The target was a DUF4912 domain-containing protein from Clostridium, possibly a single domain of it.

Target sequence: MTQYEKSNIVLMVQSAHVVFCYYNISPMTIKEFEDIYGQDSWRNSKPILKVYEVKDGITKEIETIHLDSFADNWYINLKESNLNVFVKLGRLLPTGKLVFIAASNNVTTPRDTESENIEVHYINIRGNRLD

Starting nanobody, numbered sequentially along the chain: QVQLQESGGGLVQAGGSLRLSCAASGRALSSFTMGWFRQAPGKEREFVAAIEWSTGFTYDADSVKGRFAISRDNAKNTVYLQMNSLKPEDTAVYYCAASRLFDPTNPRKGFRYWGQGTQVTVSS

Computed backbone of the complex, before any changes:
Amino acid sequence: MTQYEKSNIVLMVQSAHVVFCYYNISPMTIKEFEDIYGQDSWRNSKPILKVYEVKDGITKEIETIHLDSFADNWYINLKESNLNVFVKLGRLLPTGKLVFIAASNNVTTPRDTESENIEVHYINIRGNRLD
Amino acid sequence: QVQLQESGGGLVQAGGSLRLSCAASGRALSSFTMGWFRQAPGKEREFVAAIEWSTGFTYDADSVKGRFAISRDNAKNTVYLQMNSLKPEDTAVYYCAASRLFDPTNPRKGFRYWGQGTQVTVSS
């Protein structure tokens, strides 16, 4: 498996209310996207991160994040603790169509009483939107 | 490249059950969405179900929701379609497919790797 062929996104727990992801987009993903949606469609699309909660076997979308076009990582703030979550990386076309290109592993954040109480100050120097 | 081989099709009576299998070879599936499609004579190929390999998250077409279930087995690199409460309208060639991209509003678009298909015939 080469990095030219596989895009990925990895999700990690930072605290009870913060998860971190990093992602890599393969050249093959971009090529396949443009074969389907047209030349220049990749650069004309915008990156989206969707956050999902899994509870009792049911998956719910809980957040949409509009990513910085040049970012390759993102800190995500969660309103609740003790969540089982994963994320999906997508591209939003000018037509409003959302195409998913990668999905992460699942993680479970600790309860507030179980979390490592790491002060979340300036850990993320990127412009994340806080909920 | 991903190579896909369906199996498990056949003749079954209405109300019966059948399990289709799709063995994948050539690559790990961790970055793929796997899908099942079907095509009846004279009709366009239609979406049945999809599964994201990494998360296990599934999508079902309304026409089969509650009756069909897609699943996968990581160790065997295999995708399954469990079909229950079969109706004559389910008669079709069933195709396994794979894609790095997935558009839930137009699931057929983007699937680039296809098996040869397996015939399912539901008799009344």

Nothing here was measured, and all structures and effects on binding are computational predictions.

## Trial 1: R112Q

R112, in the binder's CDR3, rested against E32 on a target helix, close to the like charge of target K31. With glutamine in its place, predicted affinity was much lower than for the starting design, the first incumbent. The variant could not be placed reliably on the target. A positive charge beside E32 may have been worth more than any relief from repulsion by K31.

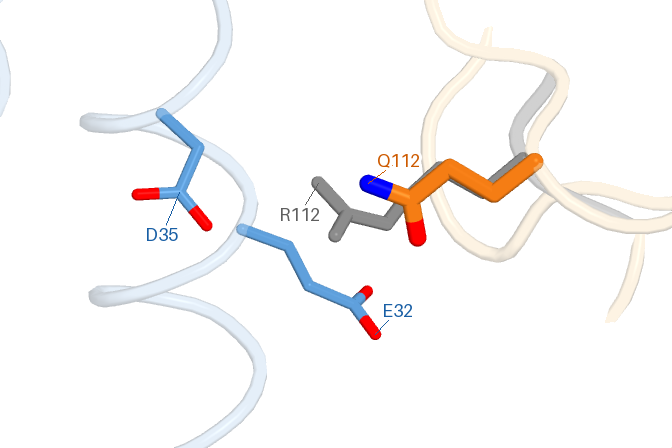
R112Q is shown by target E32 and D35, with the old side chain gray, the new one orange and the target's residues blue. In every panel, a dashed line is a polar contact in that particular model; some don't hold up in repeat predictions, and the text doesn't count them.

## Trial 2: G110Y

The binder's G110, also in CDR3, only grazed target I36. Computed binding went down when it became tyrosine. The model gave no trustworthy binding position, perhaps because a large ring did not fit between the loop and the target helix.

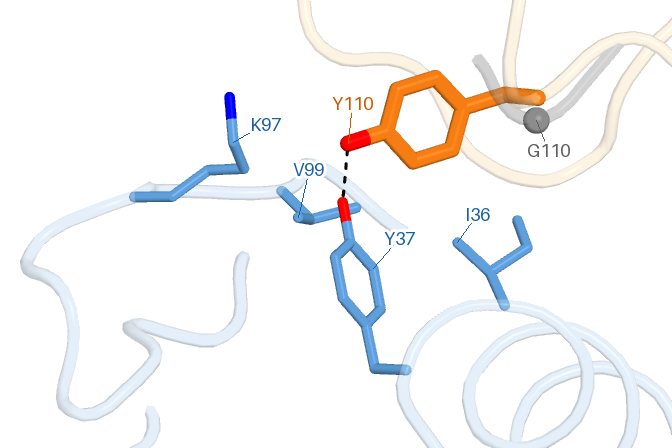
G110Y is shown with target I36, Y37, K97 and V99.

## Trial 3: R112V

This mutation put valine in place of the binder arginine that lay against target E32. Predicted affinity was lower, and the arrangement of the complex was uncertain. Short and nonpolar, valine probably offered little to an acidic stretch of helix.

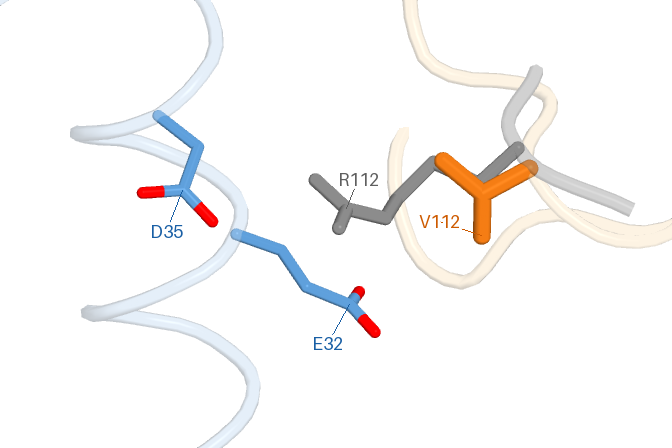
R112V appears beside target E32 and D35.

## Trial 4: P104F

P104 in the binder's CDR3 sat against F100 on a target strand. Exchanging it for phenylalanine brought computed binding down. No dependable pose emerged to show whether the aromatic rings could meet. Proline restricts the backbone, so it may have held the loop in shape while supplying a compact nonpolar contact.

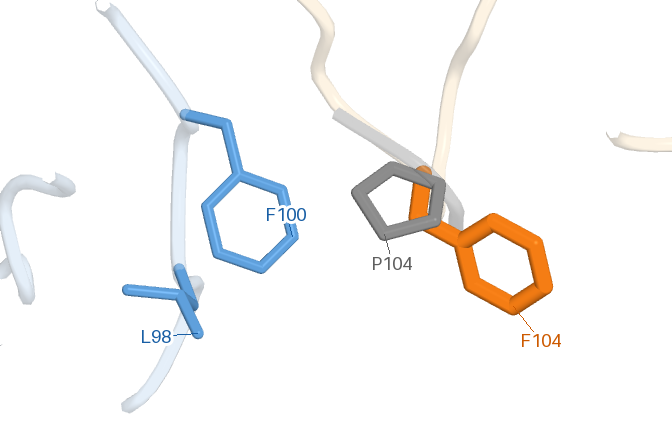
P104F is drawn with target L98 and F100.

## Trial 5: E52I

In CDR2, binder E52 lay along target K88 and formed a salt bridge with it. Isoleucine gave a far lower predicted affinity. The model no longer settled on a binding mode, plausibly because the lysine had been left facing a hydrocarbon side chain in place of an opposite charge.

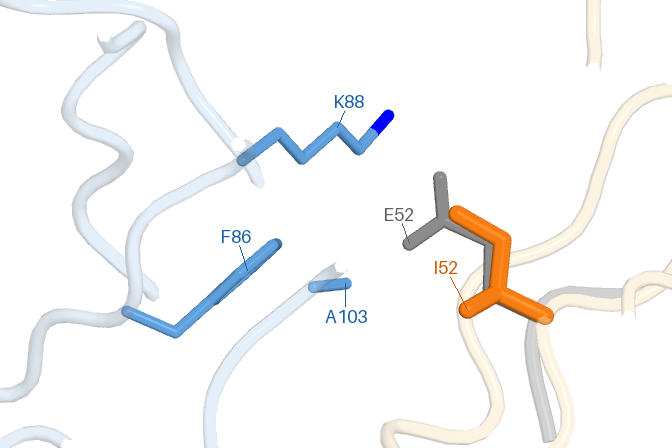
E52I is shown near target F86, K88 and A103.

## Trial 6: F102P

The backbone of binder F102, in CDR3, hydrogen-bonded to the backbone of target F100. With proline there, computed binding went down sharply, and the complex could not be modelled with confidence. Proline has no amide hydrogen and tolerates few backbone angles, either of which could have disrupted pairing with the target strand.

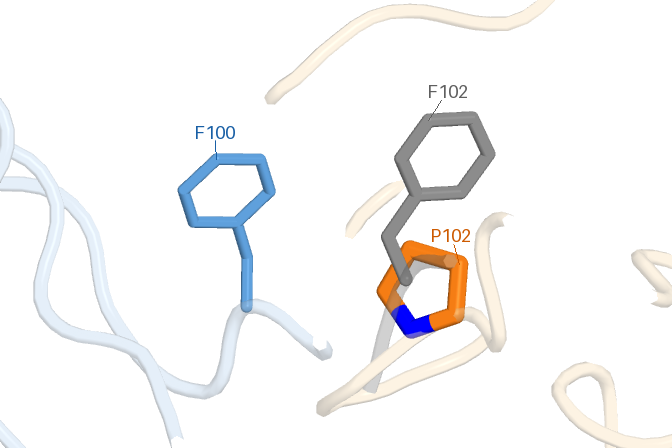
F102P is shown by target F100, with the variant laid onto the earlier design's pose.

## Trial 7: S31G

S31 in the binder's CDR1 touched K6 in a target loop. Trimming it to glycine left predicted affinity about the same, and the incumbent stayed. Glycine made no consistent contact with the target, which suggested that the serine had contributed little.

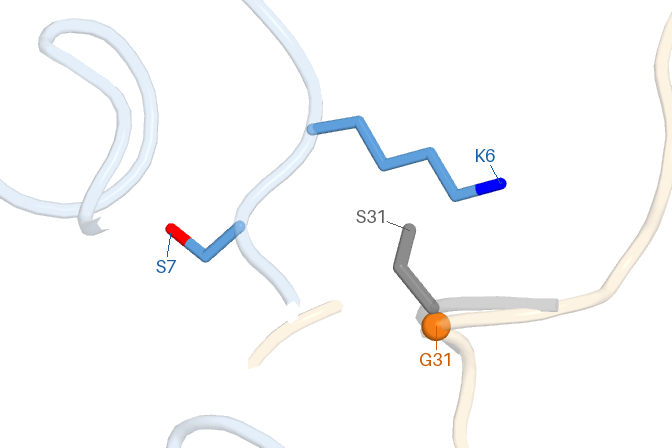
S31G appears with target K6 and S7.

## Trial 8: R112Y

Tyrosine replaced binder R112, which contacted target E32 and lay near target K31. Predicted affinity was far lower. The binder's placement was again unclear. As amide, aliphatic and aromatic side chains had all fallen short, the missing positive charge seemed the likeliest common cause.

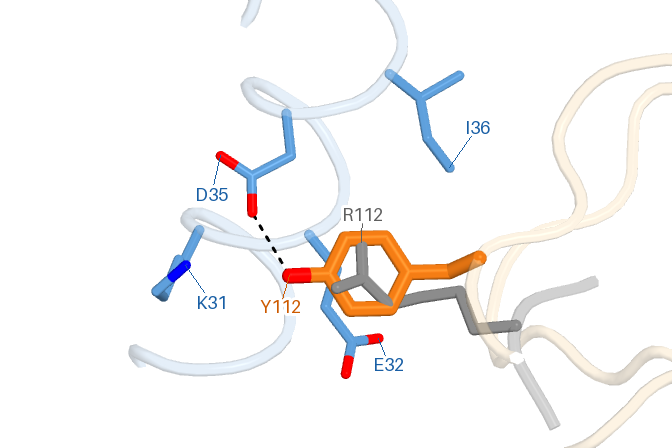
R112Y is drawn alongside target K31, E32, D35 and I36.

## Trial 9: S54D

Binder S54, in CDR2, made a hydrogen bond to the backbone of target A103. Computed binding went down steeply on mutation to aspartate, and no reliable complex was obtained. A serine hydroxyl can donate a hydrogen bond, whereas a charged carboxylate can only accept, so aspartate may have been a poor partner for this piece of backbone.

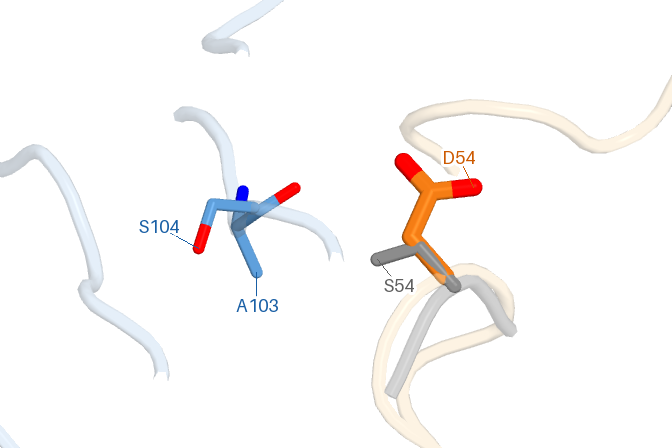
S54D is shown next to target A103 and S104.

## Trial 10: S30G

S30 in the binder's CDR1 was hydrogen-bonded to target K6. With glycine, computed binding was essentially unchanged, and the mutation was not kept. Only a glancing contact with K6 remained. The lost bond was apparently worth little, as is common where water can take its place.

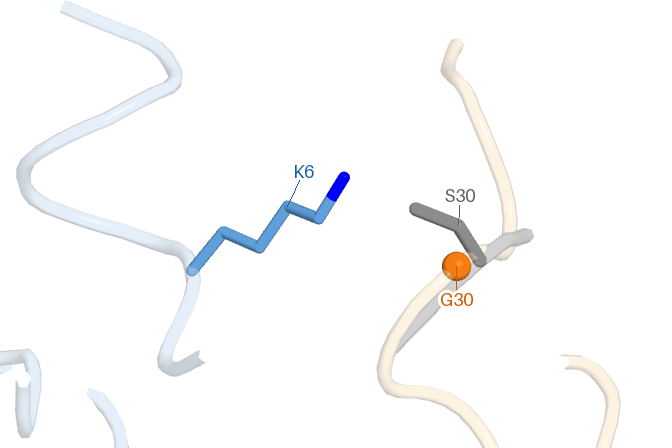
S30G appears beside target K6.

## Trial 11: F102Y

This mutation added a hydroxyl to binder F102, whose backbone paired with that of target F100. Predicted affinity was much higher, and the variant became the incumbent. Y102 preserved the backbone hydrogen bond, and neighbouring binder D103 gained a hydrogen bond to target Y37. The hydroxyl had no evident target partner, so the contacts did not fully explain the gain. It may have acted indirectly by settling CDR3 against the target.

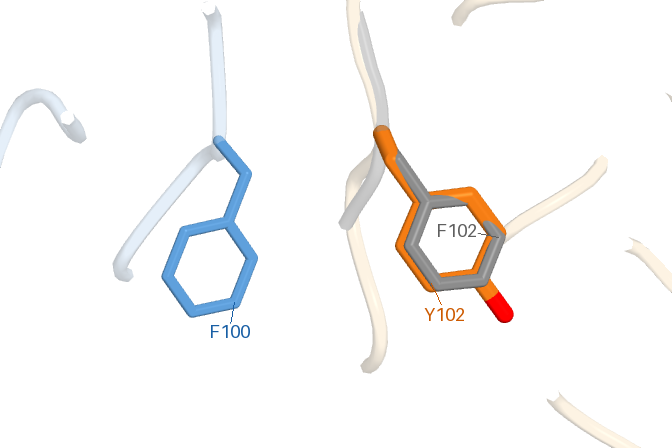
F102Y is drawn with target F100.

## Trial 12: G110T

Threonine replaced binder G110, which skimmed target I36. Computed binding held roughly level with the F102Y incumbent, which was retained. T110 made fuller contact with I36, to no clear benefit. Together with the tyrosine result, this suggested room for a small side chain but not a bulky one.

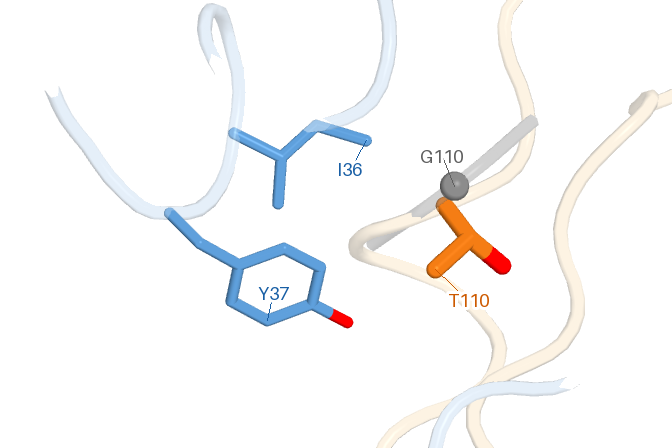
G110T is shown by target I36 and Y37.

## Trial 13: S31D

Binder S31, lying against target K6, was changed to aspartate. Computed binding went up, and the new incumbent carried both S31D and F102Y. D31 still rested against K6. No salt bridge was seen, but a general attraction between the carboxylate and the nearby lysine could account for the improvement.

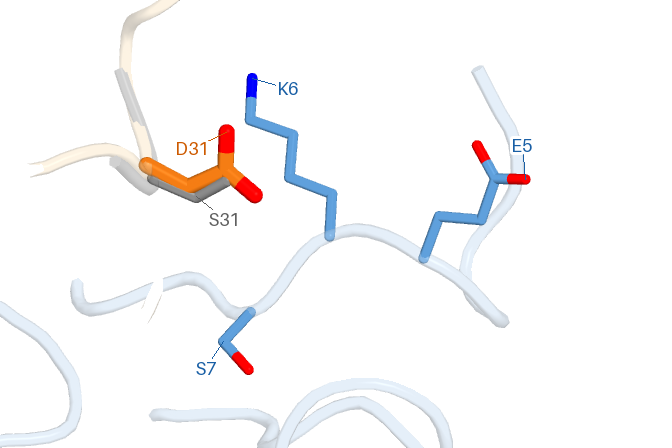
S31D appears near target E5, K6 and S7.

## Trial 14: R112S

In the current incumbent, binder R112 lay against target E32 and formed salt bridges with both E32 and D35. Substituting serine made predicted affinity much lower. S112 had no lasting target contact, and a contact gained between binder K109 and target Y37 did not compensate. Like the earlier replacements at this position, serine pointed to a need for a long, positive side chain facing the acidic helix.

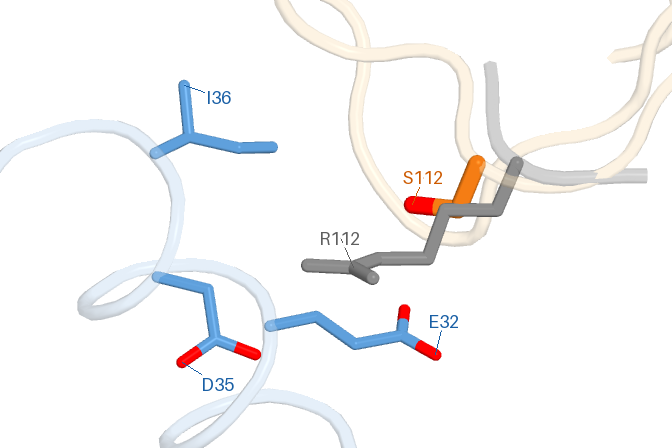
R112S is drawn with target E32, D35 and I36.

## Trial 15: D31G

Binder D31, which leaned on target K6, was cut back to glycine. The result was a large drop in computed binding. G31 only brushed target K6 and S7, although binder R27 picked up a salt bridge to target E5. Glycine had been harmless as a replacement for serine, so the loss probably reflected removal of the negative charge. The contacts did not explain why the drop was more pronounced than the earlier gain from aspartate.

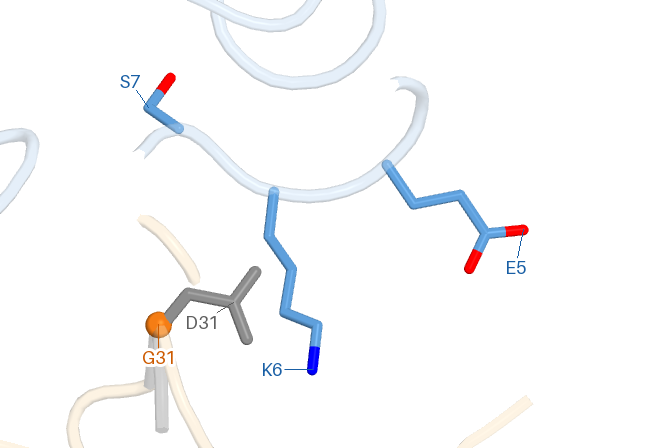
D31G is shown with target E5, K6 and S7.

## Trial 16: Y59R

Binder Y59, in CDR2, hydrogen-bonded to target K88. Predicted affinity was far lower with arginine. R59 found no stable partner on the target, though binder K109 again gained contact with target Y37. The mutation removed a hydrogen-bond acceptor for K88 and brought a like charge into its vicinity, and both probably hurt.

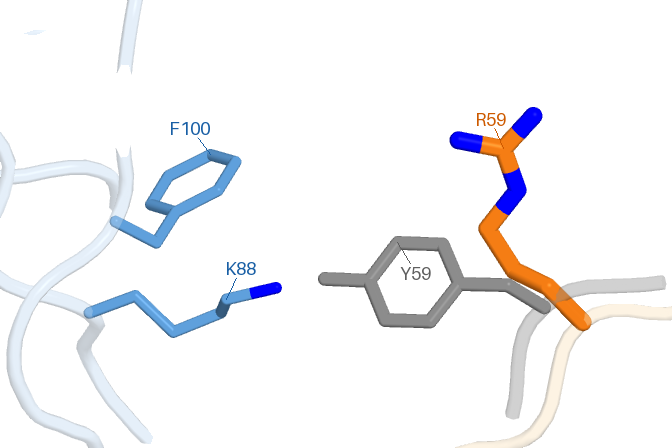
Y59R appears by target K88 and F100.

## The final design

The best design was the incumbent from trial 13, carrying S31D and F102Y. Its predicted affinity was much higher than that of the starting nanobody, and its interface was modelled with confidence.

Final sequence: QVQLQESGGGLVQAGGSLRLSCAASGRALSDFTMGWFRQAPGKEREFVAAIEWSTGFTYDADSVKGRFAISRDNAKNTVYLQMNSLKPEDTAVYYCAASRLYDPTNPRKGFRYWGQGTQVTVSS

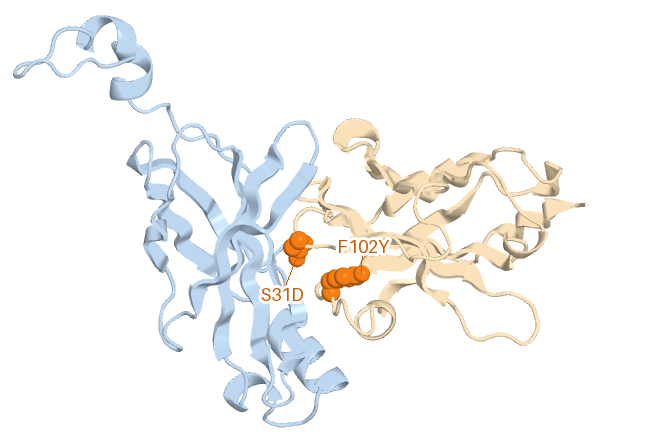
The whole final complex is shown with the target pale blue, the binder pale orange and the side chains that differ from the start as orange spheres.

## What the target wanted

The predictions favored charges that complemented each patch of the target. That meant arginine at binder position 112 for target E32 and D35, glutamate at 52 and tyrosine at 59 for target K88, and aspartate at 31 beside target K6. Along the target strands, they favored tyrosine at binder position 102 with its backbone free to pair with F100, proline at 104 against the same residue, and serine at 54 for the backbone of A103.

Other modelled contacts went untested by mutation. Binder R100 and D103 formed salt bridges with target E32 and K97, respectively. Binder L101 supplied a hydrophobic side chain for target F33 and I101, as F57 did for target F86.

Glycine at binder position 30 and threonine at 110 made little predicted difference. The predictions argued against uncharged residues at 112, isoleucine at 52, arginine at 59, aspartate at 54, proline at 102, aromatic bulk at 104 or 110, and giving up the negative charge at 31.